Questions and answers on a nanobody for an archaeal Toprim domain-containing protein

The target is a Toprim domain-containing protein from Archaea, and the binder is a nanobody; each chain is numbered sequentially from its first residue.

Target sequence: MDPKETLETLNEIMDEMDKASRIMPIIVEGLKDRMALRSLGINGHIIVLNDGDTILGTCEKLAREWSAVIIFTDWDQKGGELAHALMDAMRSMEISYDSEYRANISALVKKDVKDVEGLPSLMRRMRMLSGGGRAVF

Starting nanobody: EVQLVESGGGQVETGGSLRLSCQASGSISSIKLMAWFRQRPGKEREFVATIIFRIGAITYGSSVKGRFTISRDNAKSTVYLQMNSLKPEDTAVYYCYALAGARESWGQGTQVTVSS

Modelled complex:
Amino acid sequence: MDPKETLETLNEIMDEMDKASRIMPIIVEGLKDRMALRSLGINGHIIVLNDGDTILGTCEKLAREWSAVIIFTDWDQKGGELAHALMDAMRSMEISYDSEYRANISALVKKDVKDVEGLPSLMRRMRMLSGGGRAVF
Amino acid sequence: EVQLVESGGGQVETGGSLRLSCQASGSISSIKLMAWFRQRPGKEREFVATIIFRIGAITYGSSVKGRFTISRDNAKSTVYLQMNSLKPEDTAVYYCYALAGARESWGQGTQVTVSS
């Protein structure tokens, strides 16, 4: 897929995720991941995981306010293992989760970037390659 | 494109019940979730309830949890909001909402008025 088509698809996924995040929170690994998503126009609820909590403790805290979440951890090995651990815990506690945004973004970008933090820089590069300075889009 | 039509609003006494309906039409196969929002006089629209189609998840706003029930018919084109134990503070215009891809669709709204 050429950079223009990839960028258009990424923007569509980001637009949808922004709207979904107003109803259910996006779970990310760190503050820089939240900042990255905000810079891409994600204005809904974003929750940063706390290193001091167990996976089950994290899910218990989430369940107090939320019945469904979007899992959006990094797509490197550690992020994938964390996503699976969260999904396993959530299934055992009957908390609903969406992992499709993460999967769809991963499929488009994992050769170029391994973390959510790196996504804005990648998208800027794709914009440059496809339009030569039409970043106002 | 998705069109949404609400029905079931009206006047009811405190403690009473109403059932709202939302019929979706058009490109309904692309709908990922449907939801109810409400707008009280002078306030921003606020989340009431959602059903997320792919995973079957249901979520409620804290002010309505335990009193309201969202459900979906087997044809998956109509969503309901059963409102029980209604209070004067539930008085609002209730809006049906659908997310299909990045496209948001809103109904015209239906007035619910709960009298003391």
């Amino acid at each position: 897929m050429d950079p223009k088509e990839t960028l258009e698809t990424l923007n569509e996924i980001m637009d949808e995720m922004d709207k979904a995040s107003r109803i259910m929170p996006i779970i990310v690994e760190g503050l820089k991941d939240r900042m990255a998503l905000r810079s891409l126009g994600i204005n809904g609820h974003i929750i940063v995981l706390n290193d001091g909590d167990t996976i089950l403790g994290t899910c218990e805290k989430l369940a107090r306010e939320w019945s469904a979440v979007i899992i959006f951890t990094d797509w490197d090995q550690k992020g994938g293992e964390l996503a699976h651990a969260l999904m396993d815990a959530m299934r055992s506690m009957e908390i609903s989760y969406d992992s499709e945004y993460r999967a769809n973004i991963s499929a488009l970008v994992k050769k170029d970037v391994k973390d959510v933090e790196g996504l804005p820089s990648l998208m800027r590069r794709m914009r440059m390659l496809s339009g030569g300075g039409r970043a106002v889009f | 494109e998705v069109q949404l039509v609400e029905s079931g609003g009206g006047q009811v006494e405190t403690g009473g019940s109403l059932r709202l309906s939302c019929q979706a039409s058009g490109s309904i196969s692309s709908i990922k979730l449907m939801a109810w929002f409400r707008q009280r006089p002078g306030k921003e629209r606020e989340f009431v309830a959602t059903i997320i189609f792919r995973i079957g998840a249901i979520t409620y706003g804290s002010s309505v949890k335990g009193r309201f029930t969202i459900s979906r018919d087997n044809a998956k084109s109509t969503v309901y909001l059963q409102m029980n134990s209604l209070k004067p503070e539930d008085t609002a215009v209730y809006y049906c909402y659908a997310l299909a891809g990045a496209r948001e669709s809103w109904g015209q709204g239906t007035q619910v008025t709960v009298s003391s």

Structures and binding effects alike are inferred by computation here, not observed.

Q: The starting design is the first reference. Its R54, in CDR2, forms a salt bridge with the target's D98. What happens with R54->Q, which keeps a polar side chain but drops the charge?

A: Predicted affinity stays about the same, so the reference is unchanged. Q54 makes no lasting contact with the target. Meanwhile the binder's K32, in CDR1, leaves the target's E16, forms a salt bridge with D98 and rests against Y101. That second positive charge near D98 may make up for the lost arginine.

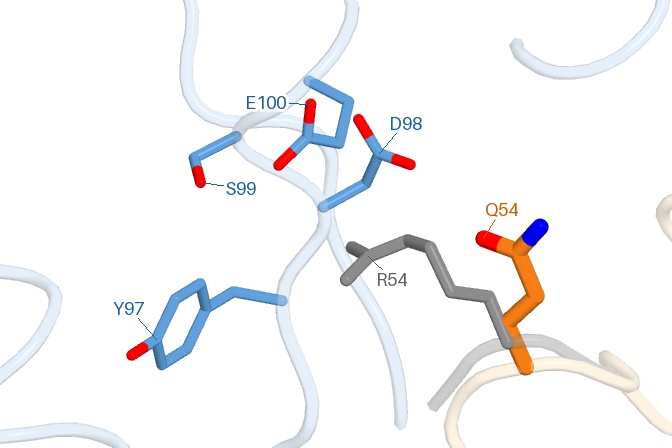
R54->Q, with the old side chain in gray, the new one in orange and the target's Y97, D98, S99 and E100 in blue. Only one of the repeated predictions is pictured each time, with dashes for its possible hydrogen bonds; the text counts only contacts that most of the models share.

Q: T50 is a small CDR2 residue lying against the target's I23. How does T50->I, a bulkier and fully greasy replacement, fare?

A: This mutant is predicted to bind more weakly, and the reference stays. The model finds no arrangement it trusts, so there are no new contacts to read. I23 is itself greasy, so a clash of character is unlikely; the added bulk may simply not fit.

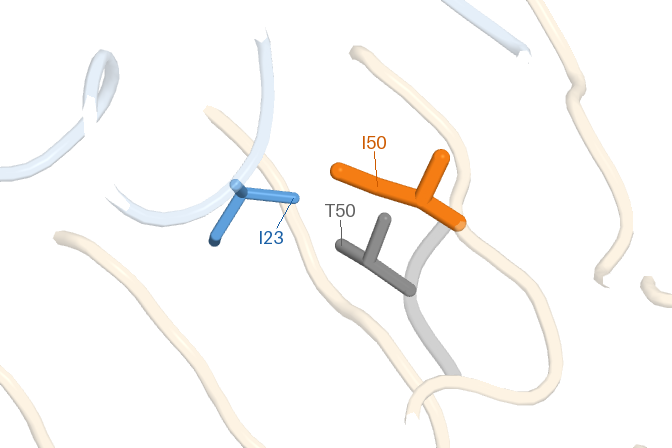
T50->I beside the target's I23.

Q: Back at position 54, what does R54->I do, putting a greasy side chain where arginine meets the target's D98?

A: It is predicted to be damaging, and the reference does not change. The salt bridge has no substitute, and the modelled complex is too uncertain to show where I54 would go. Isoleucine can neither pair with an acid nor hydrogen-bond to it through its side chain, which probably explains why it does worse than glutamine here.

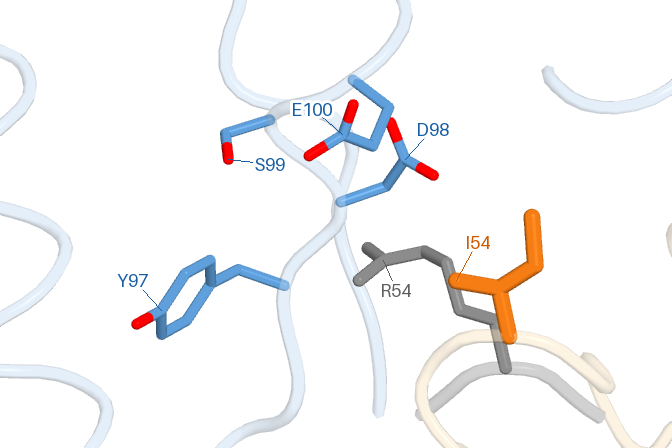
R54->I, drawn with the target's Y97, D98, S99 and E100.

Q: I58 sits toward the end of CDR2, only grazing the target's S67. What does I58->L do, a replacement of the same size but a different shape?

A: Predicted affinity rises, and this mutant becomes the reference. The contacts do not say why: L58 grazes S67 just as I58 did, and nothing else at the interface is seen to change. An indirect effect within the nanobody is possible, but the model offers no direct evidence for one.

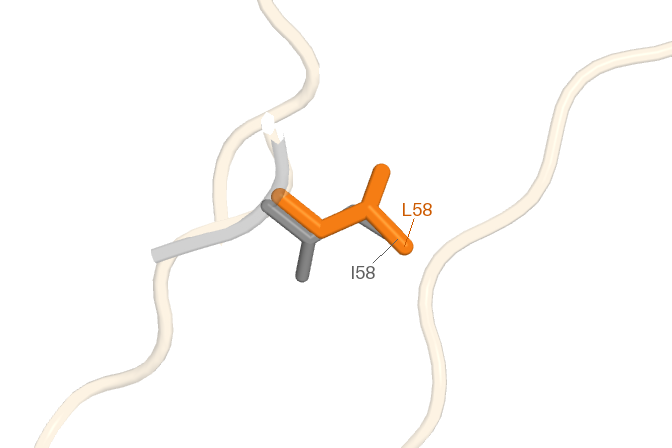
I58->L, where no target residue is close enough to be drawn.

Q: In the new reference, R54 pairs with the target's D98 and also lies against E100. Can an aromatic side chain with a hydroxyl, R54->Y, take over?

A: It is predicted to be tolerated, with affinity about level, so the reference is kept. Y54 gives up the salt bridge and the contact with E100, but it hydrogen-bonds to D98 and rests against it. A polar group that can still engage the acid seems to be an adequate stand-in for the charge.

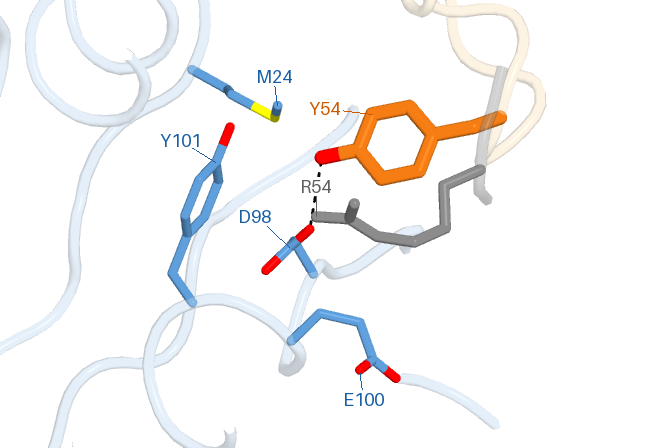
R54->Y, with the target's M24, D98, E100 and Y101.

Q: I55, also in CDR2, lies along the target's S96, Y97 and D98. What does trimming it slightly, I55->V, do?

A: Predicted affinity falls, and the reference holds. V55 only brushes S96 and no longer reaches Y97 or D98. The neighboring R54 also loses its salt bridge with D98, while the backbone of the binder's A102 gains a hydrogen bond to the target's K19. Valine's shorter side chain probably covers too little of this strand.

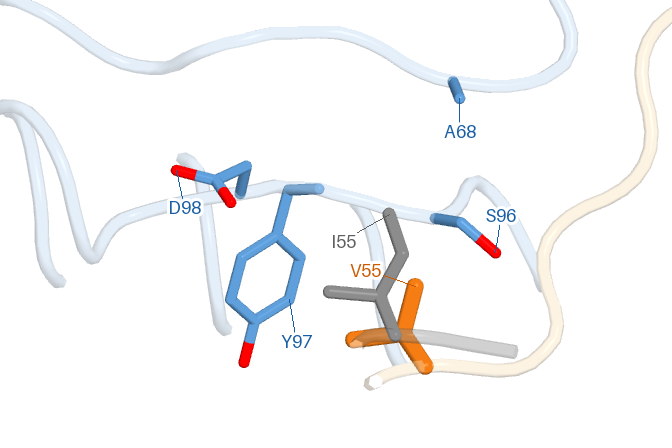
I55->V, with the target's A68, S96, Y97 and D98.

Q: L99, in CDR3, sits against the target's K19 and A20. What is left when L99->A cuts the side chain down to a methyl group?

A: The mutant is predicted to bind far more weakly, and the reference remains in place. No trustworthy complex emerges, so the contacts with K19 and A20 cannot be traced further. The likeliest reason is lost greasy surface, since alanine is much smaller than leucine.

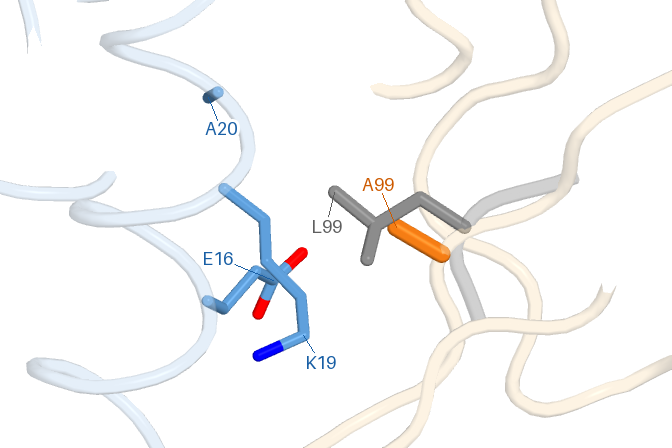
L99->A, with the target's E16, K19 and A20.

Q: A102, another CDR3 residue, lies against the target's D15. Would the longer, polar side chain of A102->Q find a partner among the charged residues nearby?

A: The replacement is predicted to be severely damaging, and the reference stands. The model cannot settle on a reliable complex, so no new partner can be named. Glutamine is far larger than alanine, and crowding is a plausible cause.

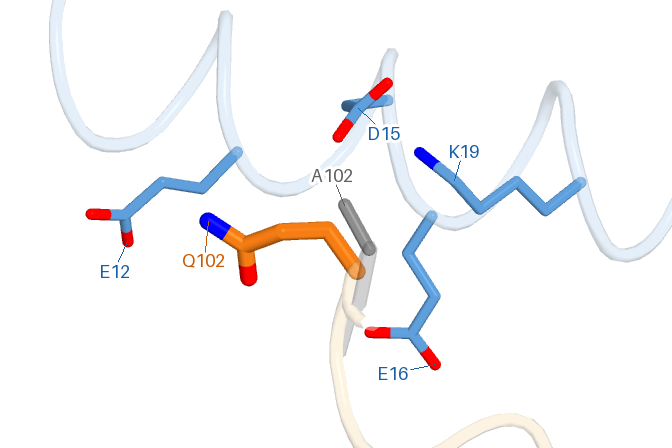
A102->Q, with the target's E12, D15, E16 and K19.

Q: Returning to position 99, L99->I keeps the size and greasiness of leucine and moves only the branch point. Does that matter?

A: Very much, by this prediction: affinity falls steeply, and the reference is retained. Yet I99 still touches the target's K19 and A20. Elsewhere, A102 loses its contact with D15 while its backbone gains a hydrogen bond to K19, and the binder's own Y97 comes to rest against the target's I23. These shifts do not account for so large a drop, though the site may be sensitive to side-chain shape.

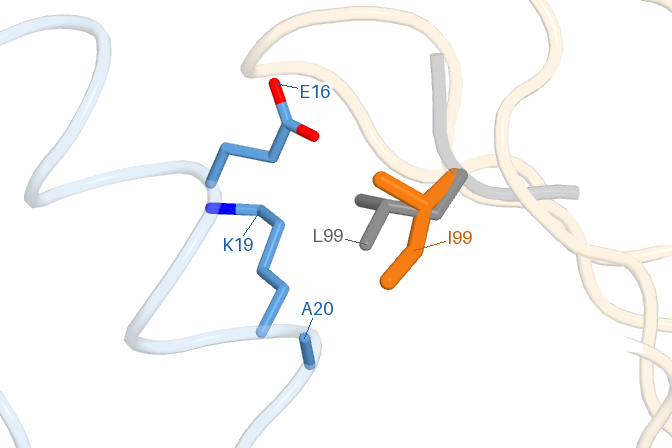
L99->I, with the target's E16, K19 and A20.

Q: M34 sits in CDR1 and makes no lasting contact with the target. What does M34->I do, exchanging a flexible greasy side chain for a stiffer, branched one?

A: It is predicted to be advantageous, and the mutant becomes the new reference. I34 does not contact the target either. Around it, R54 gains a salt bridge with the target's E16, and the binder's T59 settles against A68. Any benefit is therefore probably indirect, and the contacts alone do not show how it arises.

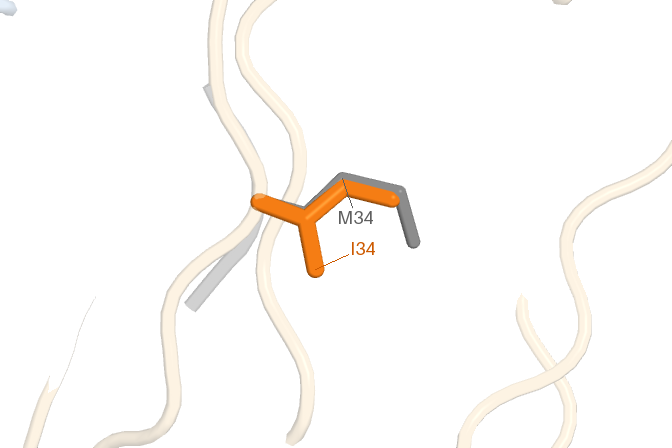
M34->I, where no target residue is close enough to be drawn.

Q: T59, at the end of CDR2, now lies against the target's S67 and A68. What does a long, charged side chain do here, in T59->K?

A: This mutant is predicted to bind much more weakly, so the reference is not replaced. K59 does find partners: its side chain hydrogen-bonds to the backbone of the target's I23 and lies along W66. It gives up S67 and A68, however. A long, charged chain may suit this small, mostly uncharged patch poorly, whatever it gains nearby.

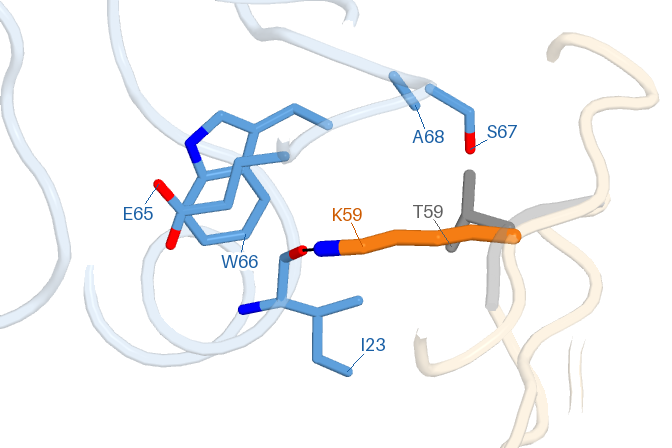
T59->K, with the target's I23, E65, W66, S67 and A68.

Q: Position 99 has been tried with a smaller side chain and a reshaped one. What about a large aromatic, L99->Y, against the target's K19 and A20?

A: Predicted affinity drops sharply, and the reference stays as it is. The model gives no dependable complex, so Y99 cannot be assigned any contacts. Tyrosine is bulkier than leucine and carries a polar hydroxyl, and either feature could be at odds with a site that holds leucine.

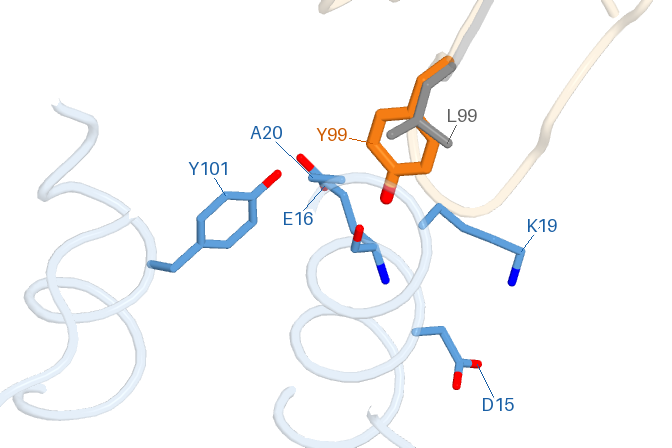
L99->Y laid onto the earlier design's pose, with the target's D15, E16, K19, A20 and Y101.

Q: T50 still rests against the target's I23. Would T50->F, with its broad aromatic ring, make more of this greasy spot?

A: It makes more contact but is predicted to bind more weakly, and the reference is unchanged. F50 touches I23, M24 and A68. At the same time R54 loses its salt bridges with E16 and D98, and I55 loses Y97. K32 pairs with D98 and reaches Y101, and the backbone of G101 hydrogen-bonds to E16. The large ring probably gains its own contacts at its neighbors' expense.

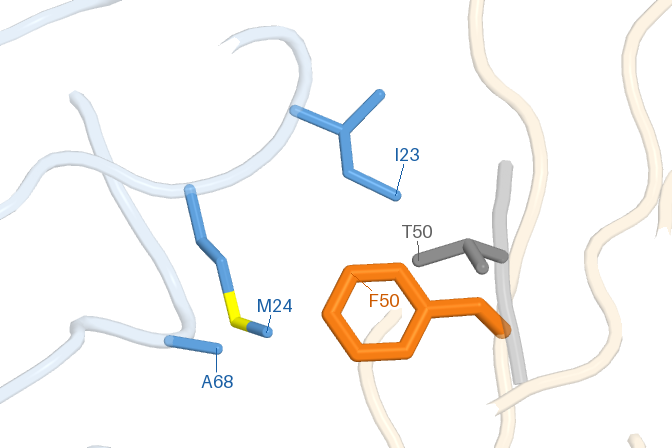
T50->F, with the target's I23, M24 and A68.

Q: A35, in CDR1, just grazes the target's I23. Can the site take a large aromatic side chain, A35->F?

A: It is predicted to be highly damaging, and the reference carries on. No confident arrangement of the complex is found, so the fate of the I23 contact is unknown. The jump from a methyl group to a full ring is probably too much bulk for this position.

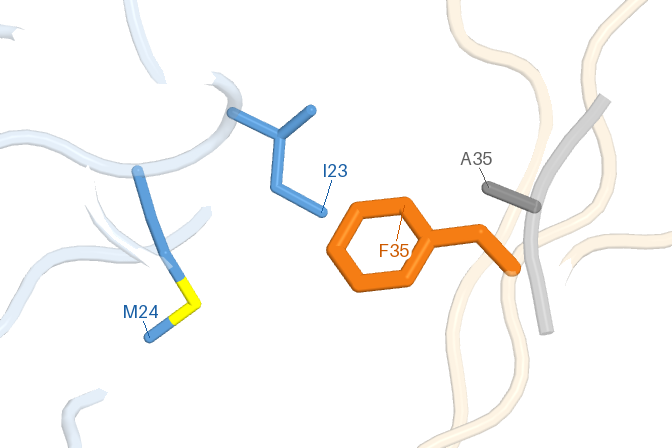
A35->F, with the target's I23 and M24.

Q: K32, in CDR1, lies against the target's E16. What does K32->Y do, giving up the positive charge for an aromatic ring with a hydroxyl?

A: Predicted affinity rises by a large margin, and this mutant becomes the reference. Y32 touches E16, A20, M24, D98 and Y101, and hydrogen-bonds to D98. L99 also reaches E16, as does the backbone of G101 through a hydrogen bond, while R54 loses its salt bridge with E16 and T59 its contact with A68. Tyrosine's mix of greasy surface and polar hydroxyl appears to suit this mixed site better than charge does.

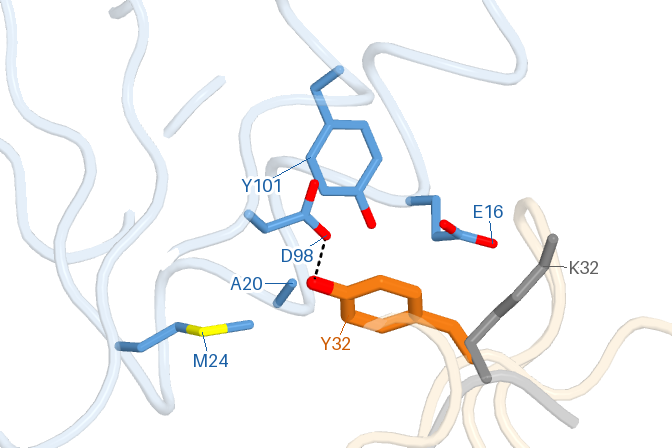
K32->Y, with the target's E16, A20, M24, D98 and Y101.

Q: Which part of Y32 matters? Y32->L keeps a greasy side chain but removes both the ring and the hydroxyl.

A: The mutant is predicted to bind more weakly, and the reference is kept. L32 touches only E16, losing A20, M24, D98 and Y101. R54 regains a salt bridge with E16 and adds a hydrogen bond to Y101, apparently without making up the difference. Leucine is smaller than tyrosine and cannot hydrogen-bond through its side chain.

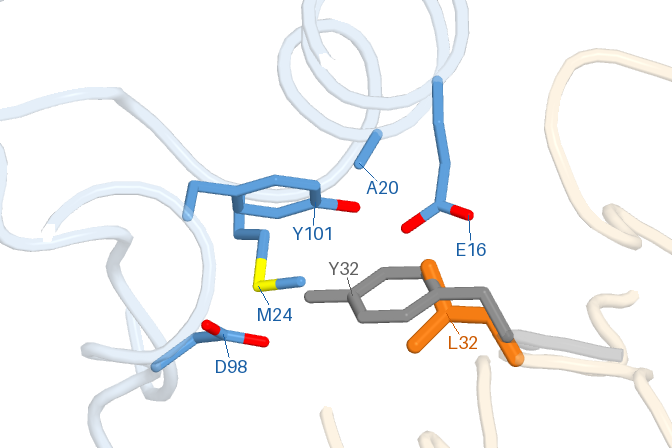
Y32->L, with the target's E16, A20, M24, D98 and Y101.

Q: And Y32->H, which keeps an aromatic ring and some polarity in a smaller side chain?

A: It is predicted to be strongly damaging, and the reference stays. H32 hydrogen-bonds to E16 and rests against it, but the other four target residues are lost. R54 makes the same gains as with leucine, and A102 touches E16, while L99 and the backbone of G101 let go of E16. Histidine's smaller ring probably cannot span the site as tyrosine does.

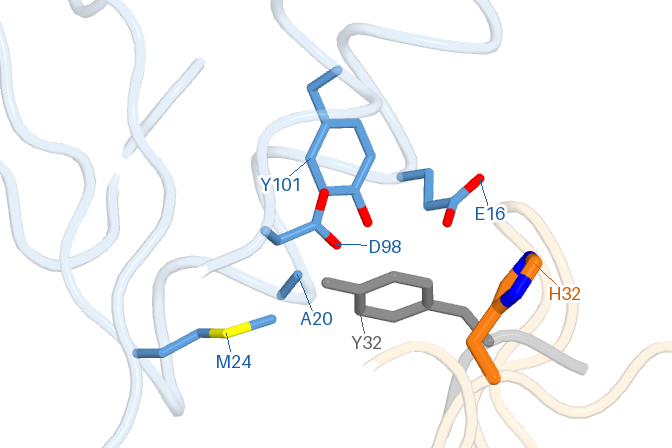
Y32->H, with the target's E16, A20, M24, D98 and Y101.

Q: G101, in CDR3, hydrogen-bonds to the target's E16 through its backbone. Does adding a methyl group, G101->A, disturb this?

A: Hardly: predicted affinity is about the same, and the reference is not replaced. A101 keeps the backbone hydrogen bond, and A102 gains one of its own to E16 along with a contact against it. Since the original bond does not involve a side chain, a small addition there is plausibly harmless.

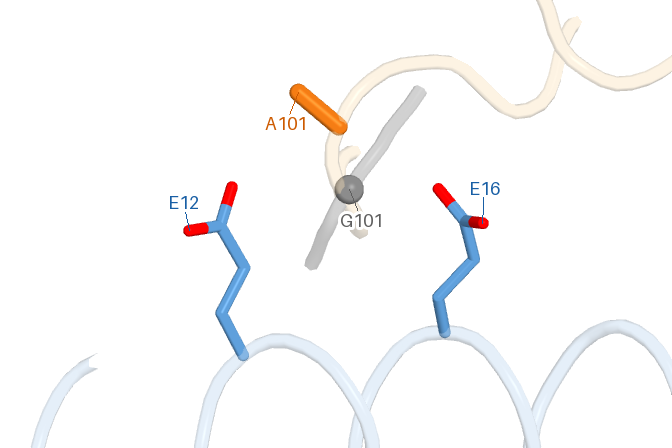
G101->A, with the target's E12 and E16.

The best design overall is therefore the reference carrying I58->L, M34->I and K32->Y, predicted to bind far more tightly than the starting nanobody: EVQLVESGGGQVETGGSLRLSCQASGSISSIYLIAWFRQRPGKEREFVATIIFRIGALTYGSSVKGRFTISRDNAKSTVYLQMNSLKPEDTAVYYCYALAGARESWGQGTQVTVSS

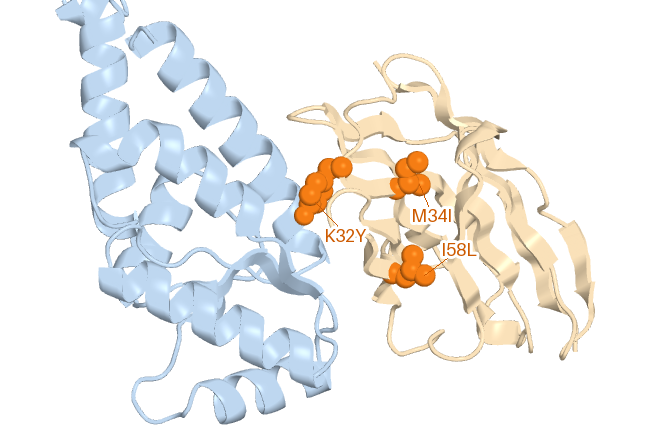
The whole final complex, with the target in pale blue, the nanobody in pale orange and the side chains that differ from the start shown as orange spheres.

What does this target want from a binder? The predictions favor a side chain at position 32 that is both aromatic and able to hydrogen-bond, set among the target's E16, A20, M24, D98 and Y101. Tyrosine does this; lysine, leucine and histidine all fare worse. At position 99 they favor leucine against E16, K19 and A20, and smaller, larger or reshaped side chains are all heavily penalized, though the contacts do not fully explain why.

Position 54 faces the acidic D98 and E100. Arginine, glutamine and tyrosine come out about level there, so polarity seems to matter more than charge, and a greasy isoleucine is best avoided. Position 55 favors isoleucine along S96, Y97 and D98, with valine apparently too short. Position 50 favors a small threonine beside I23, since both bulkier replacements lose out.

Small residues also look best at 35, 59 and 102, though each rests on a single, much larger replacement. Position 101 accepts glycine or alanine. Leucine at 58 and isoleucine at 34 are favored without any clear contact to explain them, a reminder that residues outside the direct interface can matter too. L33, F37 and F47 supply further greasy contact with I23, but no replacement tests them.